The starting design is a 63-residue minibinder that lays two helices, the loop between them and its tail against a DUF6308 family protein from Pseudarthrobacter.

Target sequence: MAIPDILDEDHIDTAAKLLGTYYRRTTAGVPAYTGSMYNCWGGGGDAPRDVNRVTSDDLIAVSFLSVDVPGEAAFGILETQAALISDLLAQIPADLDMADVQADEFDKVLGEASPARQLWHVLRGRDTGRRGMCVTRTSKLMARKRPLLVPVYDSAVGHLMSLDLGSVGQWKRWHTDLTDGTGLPQRLQQIRRVSRITDPISDLRVMDIVLWMYGTGTATGERQ

Starting design: MTPEEKALALVREYQQYFANLRAEYERRVAAGEPVDPDQGADQIKDDLEAMLRHIRAGRYRFR

Computed backbone of the complex, before any changes:
């Protein structure tokens, strides 16, 4: 499956303008896009004090991407399953970028038996007998806690990346695209540099924002 | 096109993505092939409903 043209070498400046627009403040100081608050809210989901614990701020941060964690799921995440979730987070690297996961390490770090995939199943409710979260909310919470390693999945990302099986196989597909020697990580880093944003977001988040802004047809802030 | 009309066109495009996921899920069931709940076809509905709520409120920057 092809990566969308917006991420090509010839579109660095266009992609950077999209990223810059996403982080713009209005004249009242309000974010033009609430998603620009997702990574930094509450000091960030991977800040040292909270790196291995889901907090209420993590759940608020997910709402900046326009989905809400319902109360039953929140109670499970913050209370009844909190110890299990914290134990799994402690086994997932917080400072490892997906592009740096070696091919012979993929199964250990992101494979079906990995702690990351087990955390995904716990948040989905698959192995717990309680109400879980949908794939969209699950990806947004995990990407908040491990922003270097776990990508967002939602209808925009799924459509633009031609994910014909939804979230199934997304982590492997992203790893392949980031490590196939075509230079995608370098282009994402260049997009960020050209955009001049100051937020220290991951390459995965740059990719996510650019795809989303491109998909929305996206000079709308400029027209206002 | 107005910002509302552009946003509604985007919702229709994502609805087609959802329909394609559902068709693949149903094809696998009919063929006796394994299915995976992480295909998520029914769960994308919440994203579409959230987008429509924002559009009705005049908000087109919902991510």
């Amino acid at each position: 499956m092809a990566i969308p043209d917006i991420l090509d070498e010839d579109h660095i400046d266009t992609a950077a303008k999209l990223l810059g627009t996403y982080y713009r403040r209005t004249t009242a100081g309000v974010p033009a896009y609430t998603g620009s608050m997702y990574n930094c809210w509450g000091g960030g989901g991977d800040a040292p004090r909270d790196v291995n614990r889901v907090t209420s701020d993590d759940l608020i941060a997910v709402s900046f991407l326009s989905v809400d964690v319902p109360g039953e799921a929140a109670f499970g995440i913050l209370e009844t399953q909190a110890a299990l979730i914290s134990d799994l987070l402690a086994q997932i690297p917080a400072d490892l970028d997906m592009a740096d996961v070696q091919a012979d390490e993929f199964d250990k770090v992101l494979g079906e038996a990995s702690p990351a995939r087990q955390l995904w199943h716990v948040l989905r409710g698959r192995d717990t007998g309680r109400r879980g979260m949908c794939v969209t909310r699950t990806s947004k919470l995990m990407a908040r806690k491990r922003p270097l390693l776990v990508p967002v999945y939602d209808s925009a990302v799924g459509h633009l990346m031609s994910l014909d099986l939804g979230s199934v196989g997304q982590w492997k597909r992203w790893h392949t695209d980031l490590t196939d020697g075509t230079g995608l990580p370098q282009r994402l880093q260049q997009i960020r540099r050209v955009s001049r944003i100051t937020d220290p977001i991951s390459d995965l988040r740059v990719m996510d924002i650019v795809l989303w802004m491109y998909g929305t047809g996206t000079a709308t802030g400029e027209r206002q | 096109m107005t910002p509302e009309e552009k946003a509604l066109a985007l919702v229709r495009e994502y609805q087609q993505y959802f329909a394609n996921l559902r068709a693949e899920y149903e094809r696998r069931v009919a063929a006796g092939e394994p299915v995976d709940p992480d295909q998520g076809a029914d769960q994308i509905k919440d994203d579409l409903e959230a987008m429509l709520r924002h559009i009705r409120a005049g908000r087109y920057r919902f991510r």

Helix 1 runs along the target's S155, H159 and L165. The loop reaches target W120, R124 and V168, helix 2 meets target T136 and R137, and the tail lies by target S66 and W212. Every structure and outcome here comes from computation, not measurement. Each mutant is compared with the parent, the best design so far, and every replacement is in the binder.

Problem. D47, in helix 2, touches target T136 and hydrogen-bonds to the backbone of S155, close to the like-charged D154. F62, in the tail, rests on target W212 and bonds through its backbone to S66. Would you keep a mutant with D47T and F62V, or drop it?

Solution. Drop it; predicted binding suffers badly, and the mutant cannot be placed reliably. Removing a possible charge repulsion may not make up for a lost hydrogen bond or aromatic ring, but the two replacements cannot be separated.

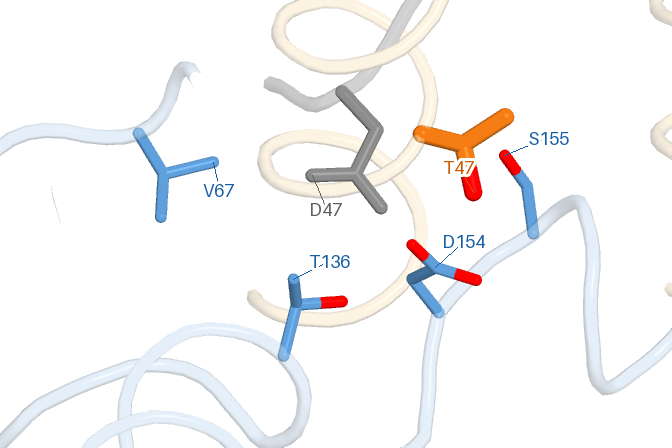
D47T laid onto the parent's pose near target T136, D154 and S155, with the old side chain gray, the new one orange and target residues blue. The close-ups each come from a single predicted structure, whose polar contacts are dashed; a bond that most other predictions lack is treated as absent in the text.

Problem. R28, in helix 1, leans on target L165, while A50, in helix 2, only grazes target S66. Does binding survive R28F and A50S intact?

Solution. No, it is predicted to weaken sharply, leaving no trustworthy pose. Phenylalanine might seem a natural partner for leucine, but a rigid ring may not fit where a flexible arginine does. The serine could also be responsible.

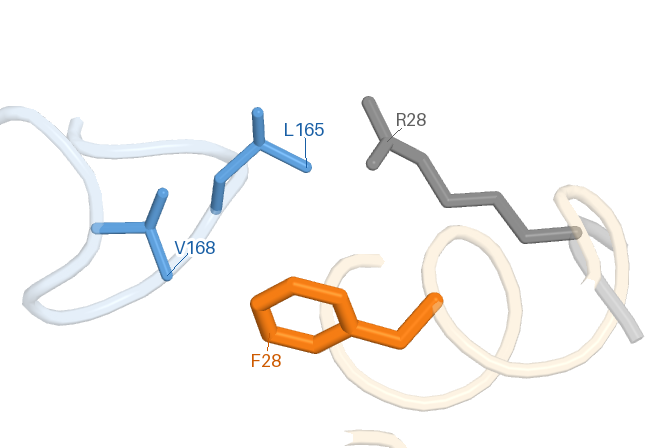
R28F laid onto the parent's pose, with target L165 and V168.

Problem. Return to D47, by target T136 and S155, and F62, on target W212. Do D47N and F62L make the association less stable?

Solution. Yes, the modelled association is far less stable, and its geometry is uncertain. Asparagine keeps aspartate's shape and leucine stays hydrophobic, so the charge at 47, the ring at 62, or both may matter.

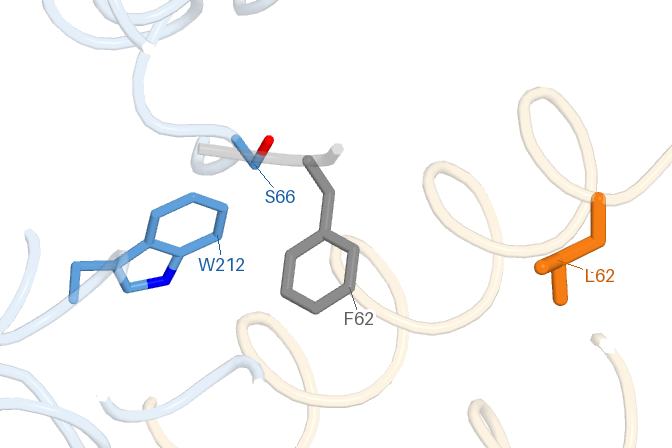
F62L laid onto the parent's pose, with target S66 and W212.

Problem. In helix 1, L10 touches target T216 and E13 hydrogen-bonds to target H159. Predict the direction in which L10H and E13D shift affinity.

Solution. Downward; affinity likely drops. H10 keeps T216 and adds a hydrogen bond to the target's G215 backbone, but D13 hardly reaches H159. Aspartate is one carbon shorter than glutamate, and that lost reach may outweigh the new bond.

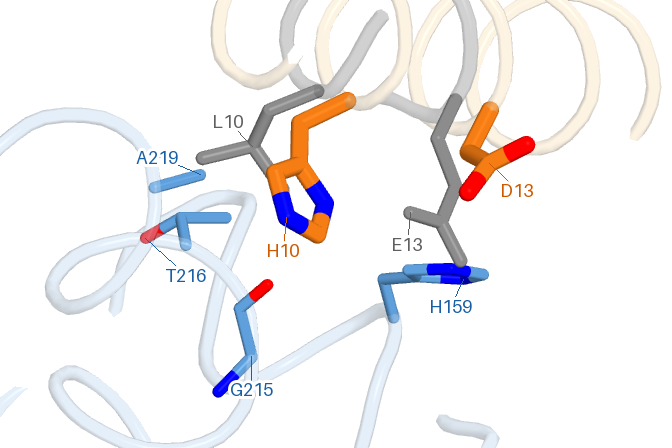
L10H and E13D, with target H159, G215 and T216.

Problem. Q39, in the loop, lies against target L165 and V168. Say whether Q39R raises binding.

Solution. It doesn't; it lowers predicted binding greatly, and no dependable pose emerges. This replacement stands alone, so the loss belongs to it. A longer, charged side chain probably suits this hydrophobic patch poorly.

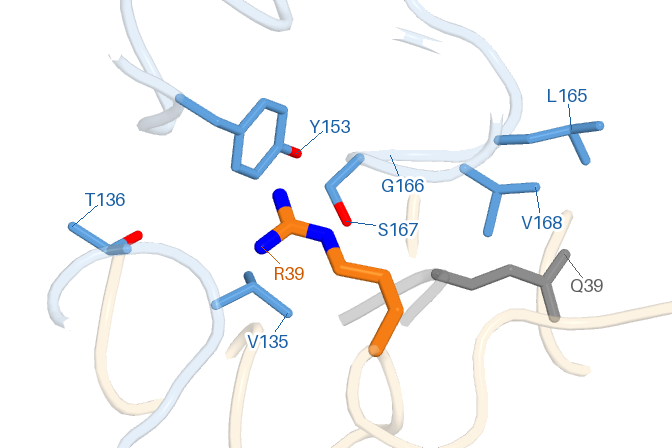
Q39R laid onto the parent's pose, with target L165, G166, S167 and V168.

Problem. Y17, in helix 1, touches target S155, G158 and H159, and hydrogen-bonds to Y153 and the backbone of L163. Its neighbor F18 makes no lasting contact. Would Y17F and F18H make the binder better?

Solution. Probably, yes; predicted binding improves, and this mutant becomes the parent. F17 gives up the hydrogen bonds but stays on G158 and H159, while H18 has no stable partner. Farther off, binder K6 meets target T218 and binder R61 bonds to the target's A32 backbone. The hydroxyl appears dispensable, though the local contacts do not explain the gain, and neither replacement can claim it alone.

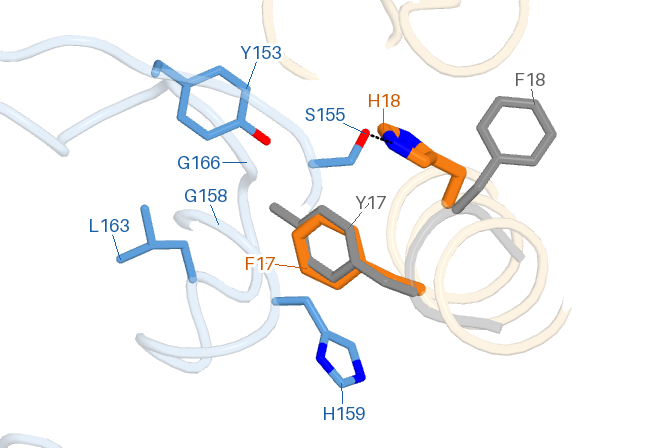
Y17F and F18H, with target Y153, S155, G158, H159 and L163.

Problem. I44, in helix 2, began against target Y153 and S155 but has no persistent contact in the present parent. Would you keep I44G or drop it?

Solution. Keep it; predicted binding improves, and the parent now carries Y17F, F18H and I44G. G44 only brushes target S155, but binder H18 now settles against that serine, and binder D46 against target R137. Glycine usually costs a helix some stability, yet removing the bulky side chain may let its neighbors sit closer.

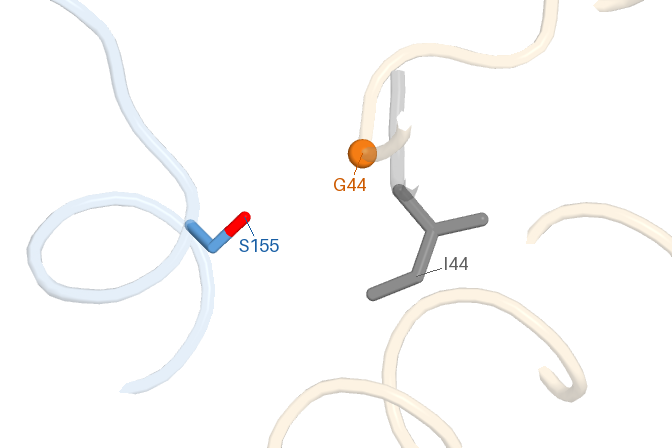
I44G, with target S155.

Problem. In the tail, Y60 has no regular partner, while R61 touches target A32 and Y33 and bonds to the A32 backbone. Does binding survive Y60D and R61K intact?

Solution. No, it weakens in the prediction. D60 skims target E222 and R223, and K61 keeps the packing but loses the hydrogen bond. Binder E13 also lets go of target H159, and binder H54 loses its bond to target S66. Lysine may be a poor substitute for arginine's broad hydrogen-bonding tip, though Y60D could contribute too.

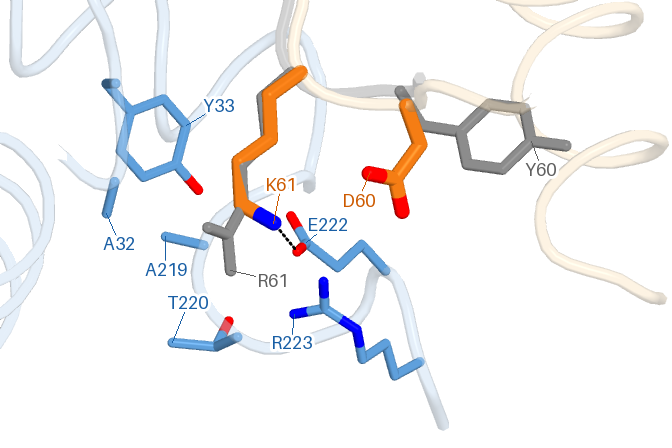
Y60D and R61K, with target A32, Y33, E222 and R223.

Problem. R63, the binder's last residue, forms salt bridges with target D154 and D208, lies against L65 and W212, and bonds through its backbone to Y22. Does R63T make the association less stable?

Solution. Yes, it is computed to be less stable. T63 trades all of these for a hydrogen bond to target S66. A short, neutral side chain cannot reach or neutralize the aspartates, which likely explains the loss.

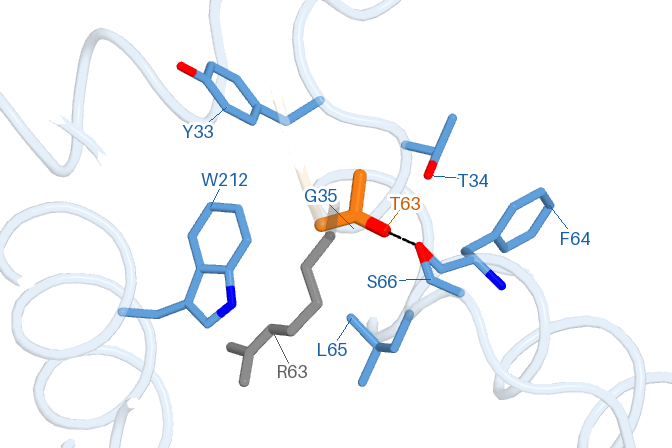
R63T, with target L65, S66 and W212.

Problem. F17 lies over target G158 and H159, and R28 against target L165. Predict the direction in which F17L and R28Y shift affinity.

Solution. Steeply downward; affinity likely drops, and the binder's position becomes uncertain. Leucine may cover the flat surface at a glycine less well than a ring does. This is also another large loss with an aromatic residue at 28, so either replacement is suspect.

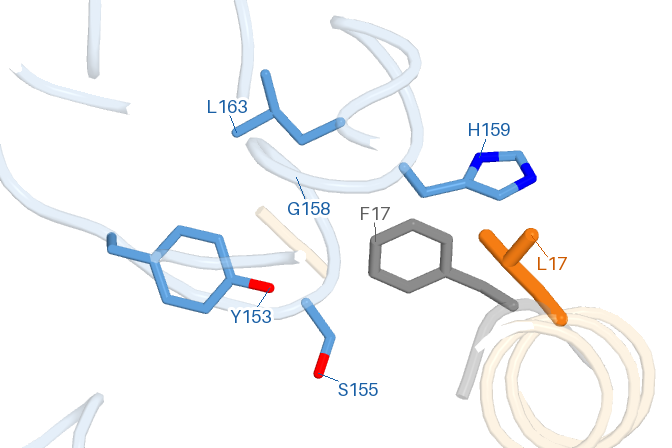
F17L laid onto the parent's pose, with target G158 and H159.

Problem. In this parent, the loop's Q43 touches target V135 and G166 and hydrogen-bonds to Y153 and S167. R61 holds target A32 and Y33. Say whether Q43R with R61Y raises binding.

Solution. It doesn't; it lowers predicted binding. R43 finds no lasting partner, and Y61 moves to target W212 and T218. Binder D42 picks up target V135 and Y153, apparently without making up the loss. Glutamine's amide both donates and accepts hydrogen bonds, which may suit this site better than arginine, a donor only.

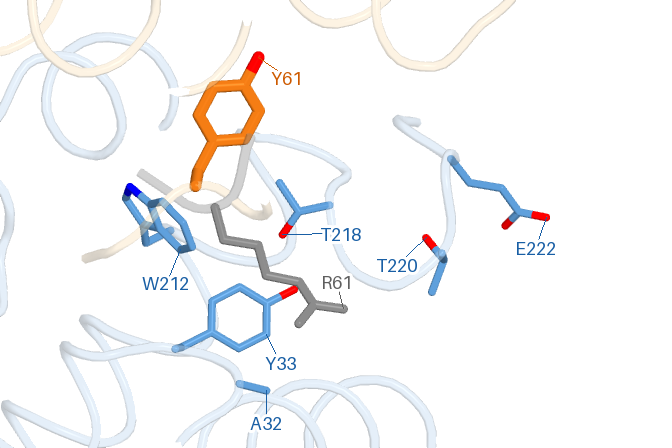
R61Y, with target A32, Y33, W212 and T218.

Problem. A7, in helix 1, makes no consistent contact, while R63 bridges target D154 and D208. Would A7G and R63V make the binder better?

Solution. Probably not; its predicted binding looks worse. G7 just reaches target A219, and V63 touches target L65 and S66 without the salt bridges. This agrees with R63T and suggests that hydrophobic contact cannot replace the charge, although glycine may also loosen the helix.

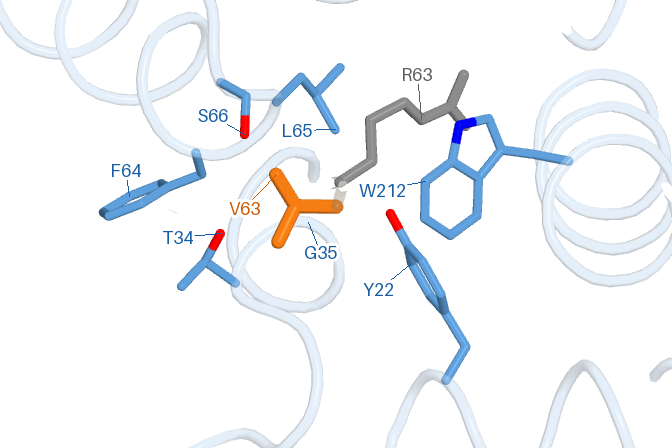
R63V, with target L65, S66 and W212.

Problem. Consider again Q43, bonded to target Y153 and S167, and R61, bonded to the target's A32 backbone. Would you keep Q43M with R61Y, or drop it?

Solution. Drop it; predicted binding suffers heavily. M43 holds no contact, Y61 keeps only target Y33, and binder E13 leaves target H159. Methionine resembles glutamine in size but lacks the amide. Since R61Y also accompanied Q43R, the steeper fall suggests that methionine is the poorer substitute at 43.

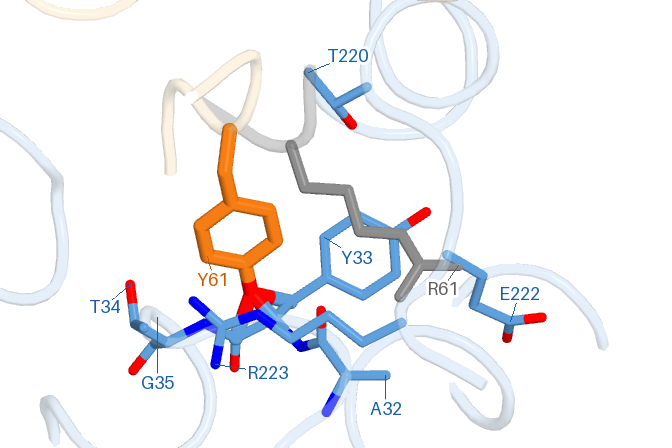
R61Y, with target A32, Y33, T34 and G35.

Problem. Y14, in helix 1, covers target S155, A156 and H159. D46, in helix 2, touches target C134 and forms a salt bridge with R137. Does binding survive Y14P and D46L intact?

Solution. No, it is expected to weaken drastically, with no credible pose. Proline removes the ring and tends to break helices, while leucine cannot form a salt bridge. Either could be enough.

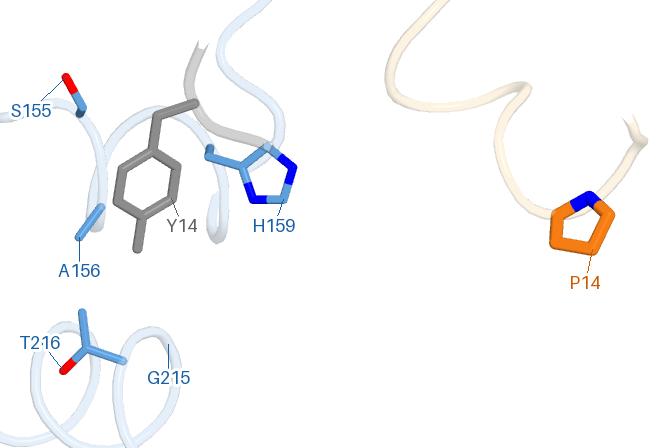
Y14P laid onto the parent's pose, with target S155, A156 and H159.

Problem. R28 rests on target L165, and A50 now sits against target S66. Do R28S and A50T make the association less stable?

Solution. Yes, predicted stability falls. S28 loses L165, and although T50 adds a bond to the S66 backbone, binder H54 loses its own bond to that serine. The threonine may merely exchange one bond for another while the contact at 28 goes unreplaced.

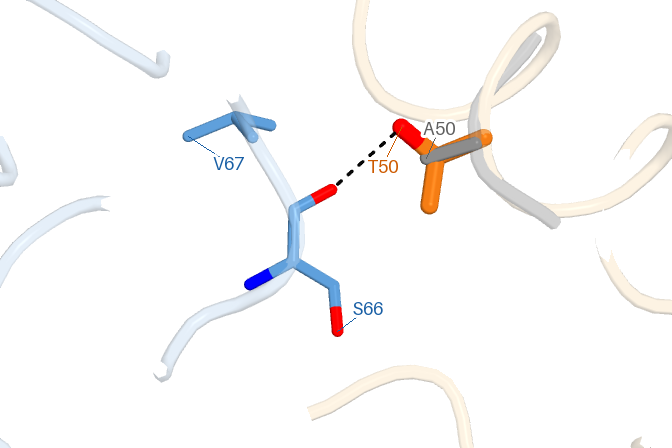
A50T, with target S66 and V67.

Problem. Y60 has no sustained contact with the target. Predict the direction in which Y60Q shifts affinity.

Solution. Downward; affinity likely drops. Q60 has no partner either, so direct contacts do not explain the result. Binder F62 regains target W212, but binder H54 and R61 lose their bonds to target S66 and A32. The tyrosine may help hold the tail in position.

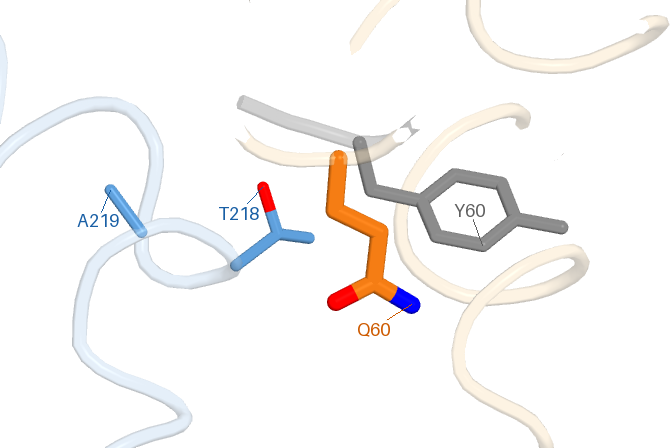
Y60Q, with target T218 and A219.

The best design carries Y17F, F18H and I44G. Its modelled interface is confident, and it is predicted to bind far better than the start.

Final design: MTPEEKALALVREYQQFHANLRAEYERRVAAGEPVDPDQGADQGKDDLEAMLRHIRAGRYRFR

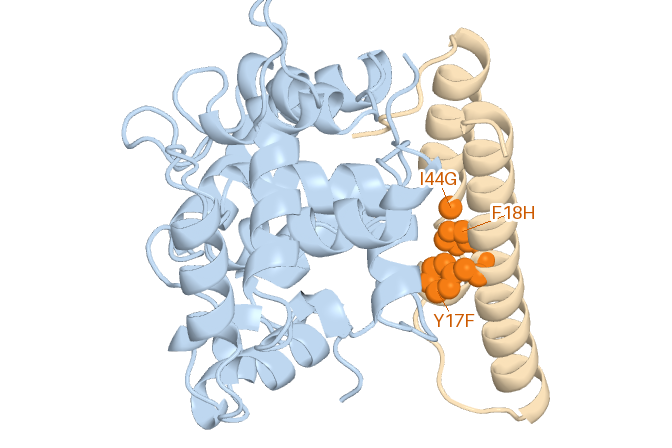
The final complex, with the target pale blue, the binder pale orange and the side chains that differ from the start as orange spheres.

What does this target want from a binder? The firmest evidence comes from single replacements. There the predictions favor a long, positive side chain at 63 for target D154 and D208, glutamine over arginine at 39 beside target L165 and V168, glycine over isoleucine at 44, and tyrosine over glutamine at 60.

The paired replacements support a more tentative picture. In helix 1, the predictions favor glutamate at 13 and rings at 14 and 17 around target H159, histidine at 18 by target S155, and arginine at 28 on target L165. Beyond it, they favor an amide at 43 for target Y153 and S167, aspartates at 46 and 47 facing target R137 and S155, alanine at 50, arginine at 61 for the target's A32 backbone, and phenylalanine at 62.

They argue against shortening side chains that reach polar partners, giving up salt bridges, and placing a ring at 28 or a proline in helix 1. Judge the whole interface, since a mutant can gain a hydrogen bond and still be predicted to bind less well.